Edits to a nanobody against an archaeal DUF4346 protein

The target is a DUF4346 domain-containing protein from Candidatus Woesearchaeota, and the sequence used may be one domain of it.

Target sequence: MVNNSELSNAIDTSDIMLKWNPDPKGYFTVKPFFSQKKVFVRYYDSKNTLKYTFAGINTSQIIQSIIKRKLISRLDHAAYLGKEIEKAMITLKNKLNYIQDRELQLKDKIGVIEKYQTKYKIKK

Starting nanobody (VHH): QVQLQESGGGLVQPGGSLRLSCAASGDISSIGTVGWYRQAPGHQRELVAVKFNDGLEDYTESVKGRFTISRDNARKMVYLQMNSLKPEDTAVYYCNAFIITTGGRGSTFYDYWGQGTQVTVSS

Predicted complex (target, then binder):
Amino acid sequence: MVNNSELSNAIDTSDIMLKWNPDPKGYFTVKPFFSQKKVFVRYYDSKNTLKYTFAGINTSQIIQSIIKRKLISRLDHAAYLGKEIEKAMITLKNKLNYIQDRELQLKDKIGVIEKYQTKYKIKK
Amino acid sequence: QVQLQESGGGLVQPGGSLRLSCAASGDISSIGTVGWYRQAPGHQRELVAVKFNDGLEDYTESVKGRFTISRDNARKMVYLQMNSLKPEDTAVYYCNAFIITTGGRGSTFYDYWGQGTQVTVSS
């Protein structure tokens, strides 16, 4: 079973998009995880101990879970964190779409090459 | 350039209803979180309703059950239906929207505000 330290080391921490303290009790980090196609929101206490991890493809699901655990009580704090999660979701989606578009372009080029090989009986 | 413009404010009697509208115009790829804030004389601006881009909405306690935030993404409109209005709802109401603009290979993210619309609830 992968522990929190091993998970952190397996995922590049330089890609953290947000570190935010709503109050002195603790803070949130927001990070898109490309391999899992999810945004992770983590909550750390004032001693930097990881307390909670929230993950999803959906801003509302993450925010509802955070509010249910009473980590945020103010409406304006929920709105702020939601906007930061939305940034991460869009960043993740754009990166995934870019890679998909590059794959389609490569498939098209391979198809053209294979047609020329077949038409002119050119062996690989 | 993105602009938000509110409309639909006015004078109503207690118990009445109003529907505020917020039209977003300009170079917009999509709209994220939207909200309605209000500011009464002598008070700080407060968030009364928020709606996230995938549909979750929440409200400050004093308006729950009376106010409803909604949006029409195709028309780039945000609404606040205000029912059972009370004198303490009297304020300037501001639309807030988190706007995404995509160009080239990147996206930009900005909070925009309308100029406000007055709501007055008075007998």

The site is mostly helical. It runs from a loop at target Asn58 through Ser60, Leu75 and Ala79 to Lys83, Glu86, Ile90 and beyond. Numbering is sequential along each chain and follows no antibody scheme. All structures and effects described here come from computational prediction, and none has been measured.

1. F52N and N53H alter CDR2, where binder Phe52 rests against target Ile63, Ala78, Ala79 and Gly82, and Asn53 contacts target Glu86, hydrogen bonding through its backbone. The result is a large predicted loss. His53 keeps the backbone bond, but Asn52 leaves the nonpolar patch and bonds to target Ser60. A small amide probably cannot replace the buried ring, although the edits are not tested separately.

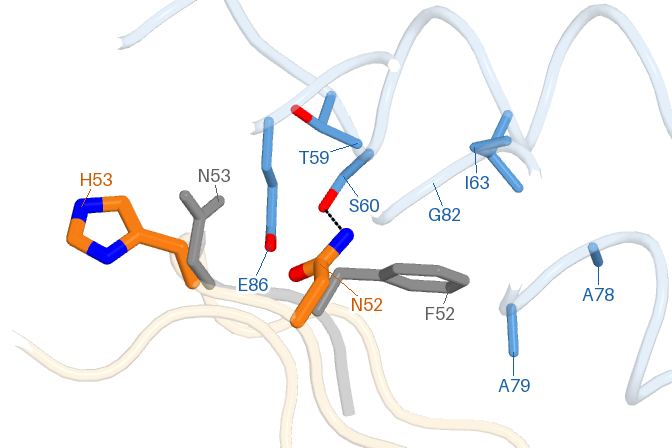
F52N and N53H near target Ser60, Ile63, Ala78, Ala79, Gly82 and Glu86, with old side chains gray, new ones orange and target residues blue. In every panel, a dashed line is a polar contact in that particular model; some don't hold up in repeat predictions, and the text doesn't count them.

2. T33I replaces a CDR1 threonine that touches target Lys83 and hydrogen bonds to Glu86, while S107M replaces a CDR3 serine bonded to target Asn94. Predicted binding is essentially unchanged. Ile33 lies against target Gly82, Lys83 and Glu86, and Met107 reaches Lys93 and bonds to Asn94 through its backbone. Added packing may offset the lost polar contacts.

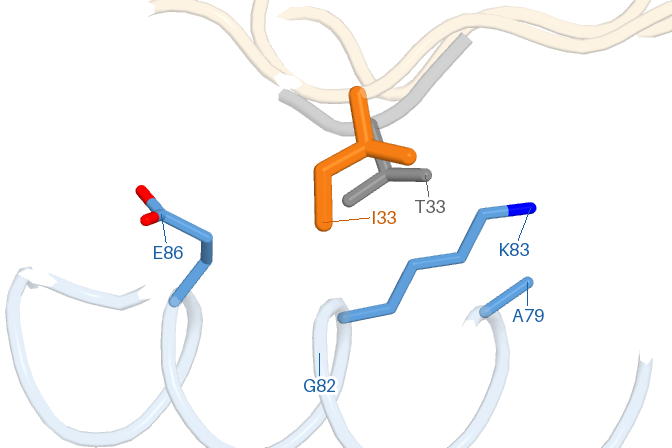
T33I beside target Gly82, Lys83 and Glu86.

3. F98L and S107E change CDR3, where Phe98 lies along target Lys83 and Lys87, and Ser107 bonds to target Asn94. No appreciable change in affinity is expected. Leu98 contacts target Glu86 and Lys87, apparently covering their aliphatic stems adequately. Glu107 forms a salt bridge with target Lys93, but exposed ion pairs often contribute little.

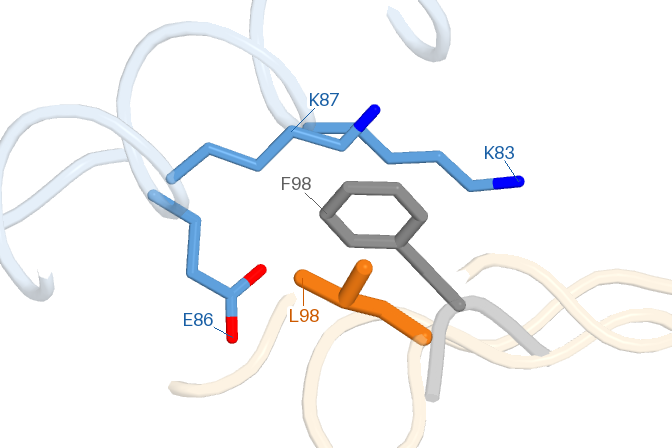
F98L beside target Lys83, Glu86 and Lys87.

4. T33Y and F52Y put tyrosines in place of the threonine bonded to target Glu86 and the phenylalanine covering target Ala78, Ala79 and Gly82. The pair is predicted to weaken binding greatly. The variant cannot be placed reliably on the target, so its contacts are unknown. Crowding at position 33 or burial of a hydroxyl at 52 could be responsible.

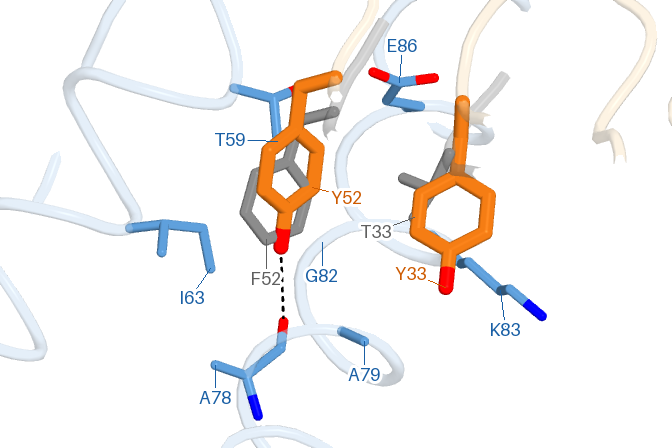
T33Y and F52Y near target Ile63, Ala79, Gly82, Lys83 and Glu86.

5. N53D and G55P edit CDR2 at Asn53, which contacts target Glu86, and Gly55, which grazes target Ser60. Expected affinity stays about level. Asp53 hydrogen bonds to target Thr59 and Ser60, taking over backbone bonds from binder Asp54, but sits close to the like charge of Glu86. Pro55 makes no lasting contact. The loop seems to exchange one set of bonds for an equivalent one.

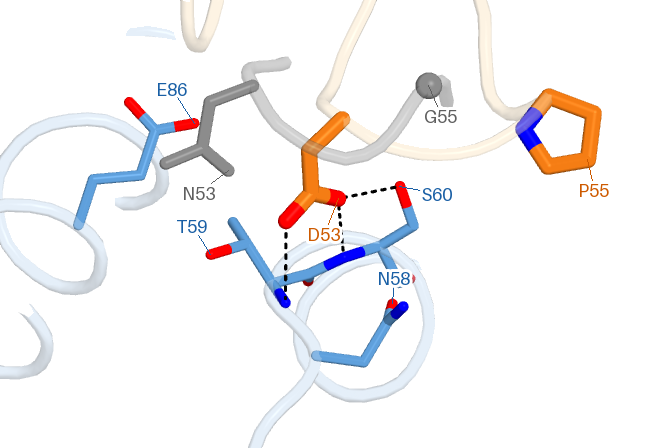
N53D and G55P near target Asn58, Thr59, Ser60 and Glu86.

6. T33Y is paired with R105W in CDR3. Thr33 meets target Lys83 and Glu86, whereas Arg105 has no stable partner. A large predicted loss follows. Trp105 reaches target Tyr98, and Tyr33 keeps the backbone bond to Glu86 but not the side-chain bond. Binder Leu47, Val50 and Phe52 lose contact with target Asp76, Leu75 and Ile63, respectively. Since isoleucine is tolerated at 33 and both tyrosine variants fare poorly, bulk is the likely problem.

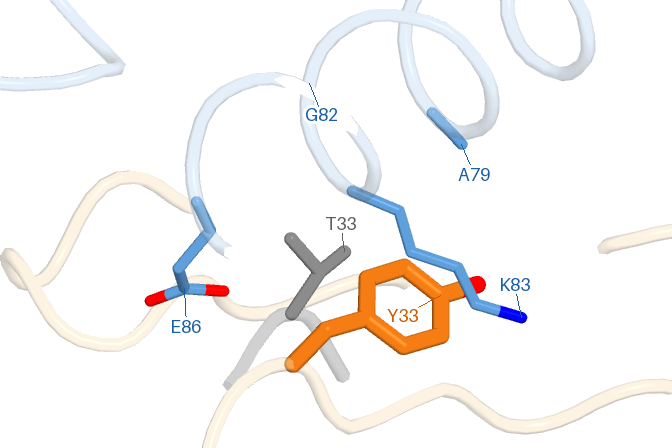
T33Y beside target Gly82, Lys83 and Glu86.

7. G32N changes a CDR1 glycine at the fringe of target Glu86, and F109Q removes a CDR3 ring lying on target Lys87 and Ile90. Together they are expected to reduce affinity sharply. Asn32 remains peripheral, Gln109 finds no consistent partner, and framework Leu47 loses target Asp76. A polar group may suit the Ile90 surface poorly, or replacing glycine may strain CDR1.

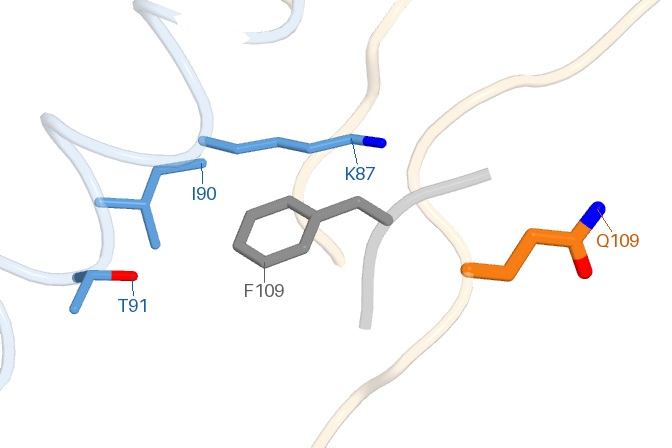
F109Q near target Lys87, Ile90 and Thr91.

8. Y59W enlarges a CDR2 residue that only brushes target Leu75, and R105K exchanges an unengaged CDR3 arginine. The predicted effect is negligible. Trp59 is just as marginal and Lys105 has no regular contact, consistent with conservative changes outside the core of the interface.

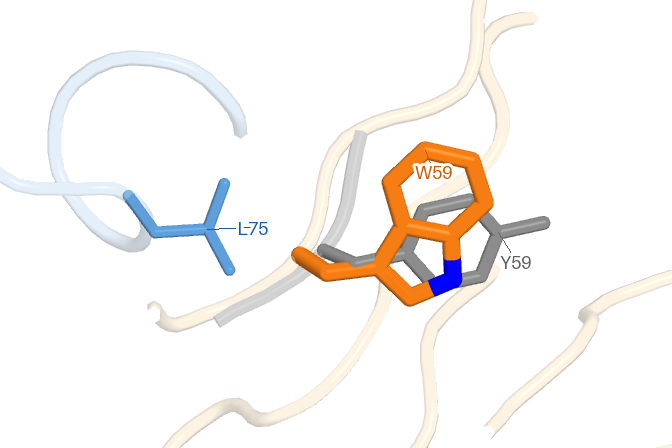
Y59W near target Leu75.

9. N53R and L56D introduce charges into CDR2, where Asn53 meets target Glu86 and Leu56 lies against target Ser60 and Gln64. This variant is predicted to weaken binding severely. No dependable binding arrangement emerges, so the cause is uncertain. Arginine may be too long for its space, or aspartate may be costly to bury where leucine sat.

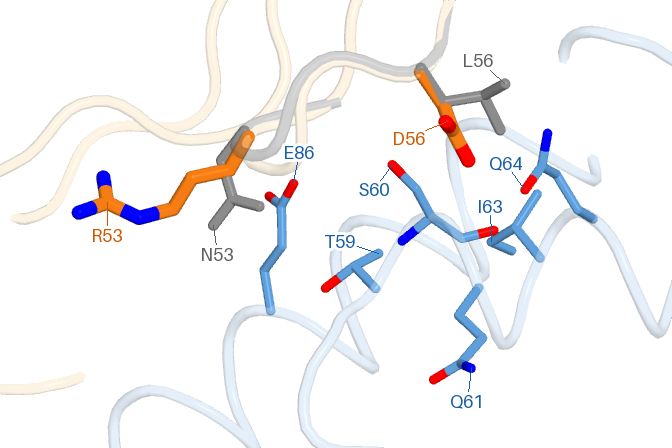
N53R and L56D, with the variant laid onto the earlier design's pose, near target Thr59, Ser60, Ile63, Gln64 and Glu86.

10. F98V shrinks the binder ring spanning target Lys83 and Lys87, and R105Y replaces the free CDR3 arginine. The outcome is a clear predicted loss. Val98 reaches only Lys83, which binder Asp111 no longer lies against, and Tyr105 stays unengaged. Reduced coverage of Lys87 may matter in this design, but the tyrosine could also contribute.

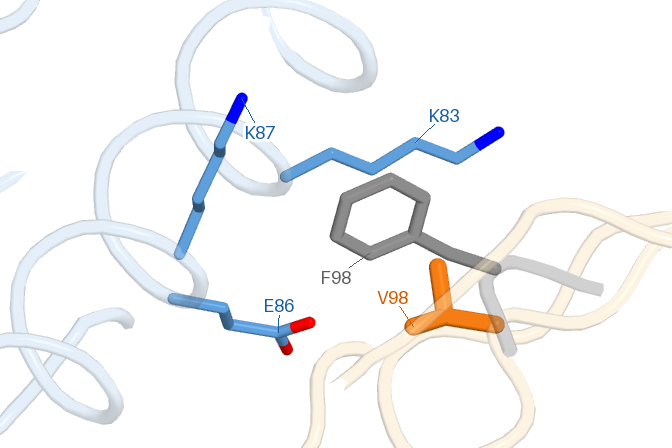
F98V beside target Lys83, Glu86 and Lys87.

11. N53P removes the backbone NH of a binder residue bonded to target Glu86, and F98L again replaces the ring on target Lys83 and Lys87. Binding is predicted to hold steady. Pro53 touches Glu86 without a hydrogen bond, and Leu98 contacts Glu86 and Lys87. The bond from position 53 therefore appears dispensable.

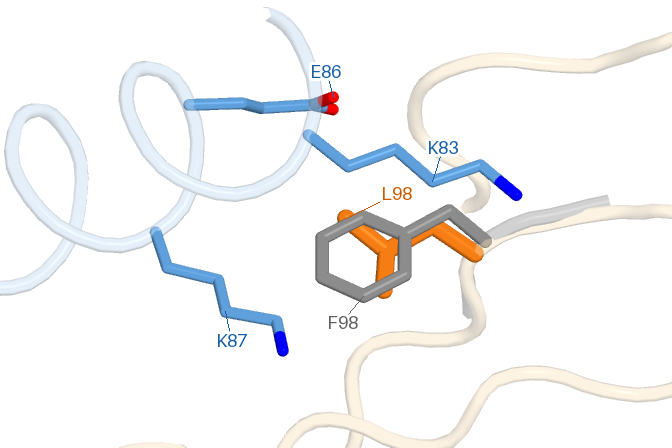
F98L near target Lys83, Glu86 and Lys87.

12. G106R replaces a CDR3 glycine with no persistent contact, and F109A trims the ring on target Lys87 and Ile90. The pair is predicted to strengthen binding, and both edits are carried forward in the best design so far. Arg106 only skims target Asn94, as Ala109 does Ile90. However, binder Arg105 now hydrogen bonds to target Asn97, and Phe98 adds contact with Glu86. The benefit may come from CDR3 settling differently, and neither edit can be credited alone. The ring at 109 is evidently not essential, so its removal need not explain the loss in variant 7.

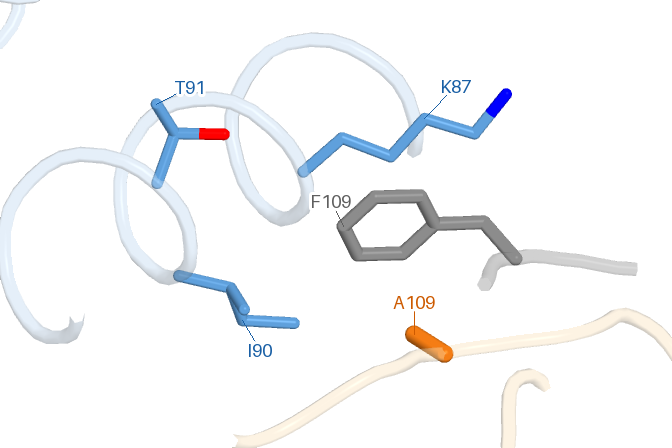
F109A near target Lys87, Ile90 and Thr91.

13. N53P and D54E are made in this updated design, where Asn53 hardly reaches target Glu86, and Asp54 touches target Asn58 and bonds to the Thr59 backbone. They are expected to enhance affinity, and both are kept in the best design so far. Pro53 sits against target Thr59 and Glu86, while Glu54 bonds to the backbone of Thr59 and Ser60 and to the Ser60 hydroxyl. A carboxylate suits the free NH groups at the start of a helix, and proline may stiffen the binder loop, though their shares are unresolved.

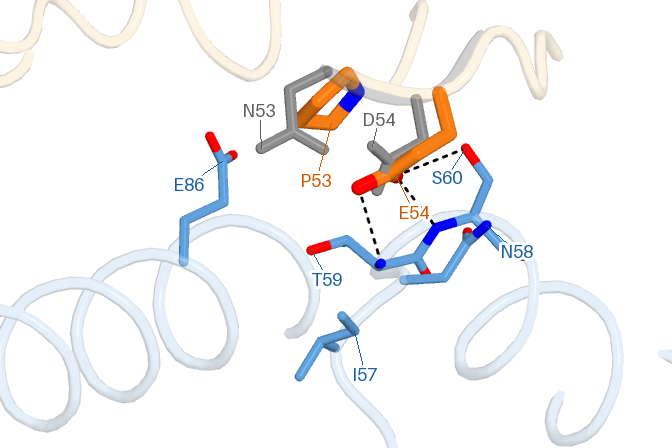
N53P and D54E near target Asn58, Thr59, Ser60 and Glu86.

14. E54G removes that carboxylate from target Thr59 and Ser60, and F98T replaces the binder ring over target Lys83, Glu86 and Lys87. Predicted affinity hardly moves, and the edits are not kept. Gly54 and Thr98 make only faint contact, but the backbones of binder Phe52 and Pro53 now bond to target Ser60, which may compensate. Neither Glu54 nor a large residue at 98 seems indispensable here. The contacts do not explain why threonine is tolerated when the earlier valine variant is not.

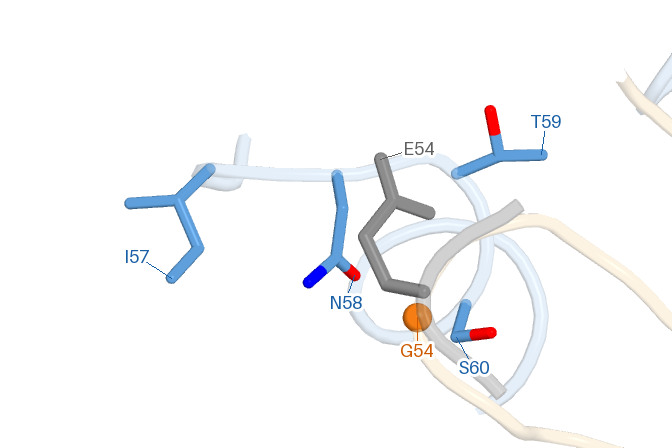
E54G near target Asn58, Thr59 and Ser60.

15. S107L replaces a serine whose backbone bonds to target Asn94, and A109Y enlarges the alanine at the edge of target Ile90. There is neither a predicted gain nor a loss, so the best design so far stands. Leu107 touches target Lys93 and Tyr109 covers Lys87 and Ile90, but binder Arg105 lets go of Asn97. The new packing probably just balances that loss.

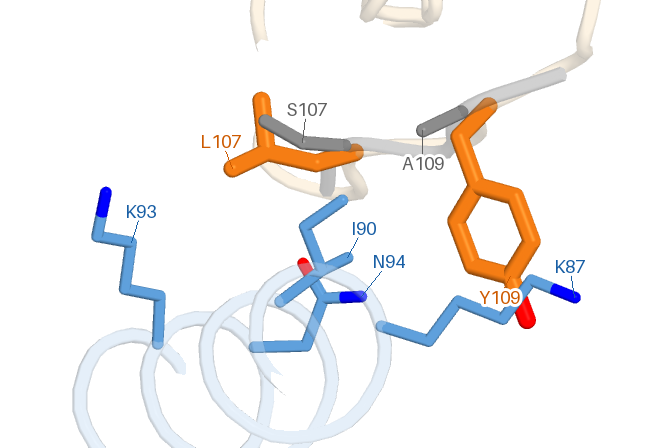
S107L and A109Y near target Lys87, Ile90, Lys93 and Asn94.

The best design overall is variant 13, which carries N53P, D54E, G106R and F109A. Its modelled interface is confident, and it is predicted to bind more strongly than the start.

Final sequence: QVQLQESGGGLVQPGGSLRLSCAASGDISSIGTVGWYRQAPGHQRELVAVKFPEGLEDYTESVKGRFTISRDNARKMVYLQMNSLKPEDTAVYYCNAFIITTGGRRSTAYDYWGQGTQVTVSS

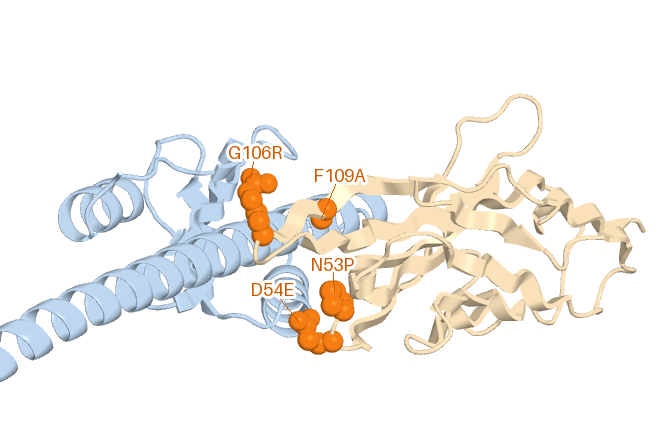
The whole final complex, with the target pale blue, the binder pale orange and side chains that differ from the start as orange spheres.

The predictions favor a nonpolar core, with binder Phe52 over target Ile63, Ala78, Ala79 and Gly82, Leu56 beside Ile63 and Gln64, and Leu47 and Val50 on Leu75. They favor hydrogen bonds to the helix start at target Thr59 and Ser60, from an acidic side chain or the backbone of a CDR2 containing Pro53. Binder position 33 suits a compact threonine or isoleucine. In the best design, binder Asn96 and Asp111 engage target Lys83, and Arg105 bonds to Asn97 and Gln100 and pairs with Asp101, supported by a loop containing Arg106 and Ala109. Phenylalanine or leucine is a safe choice at binder 98, and position 107 accepts varied side chains.

The predictions argue against tyrosine at binder 33, polar replacements for Phe52, and the combinations N53R with L56D, G32N with F109Q, and F98V with R105Y. Because all edits come in pairs, these cautions are firmer for the combinations than for any single residue.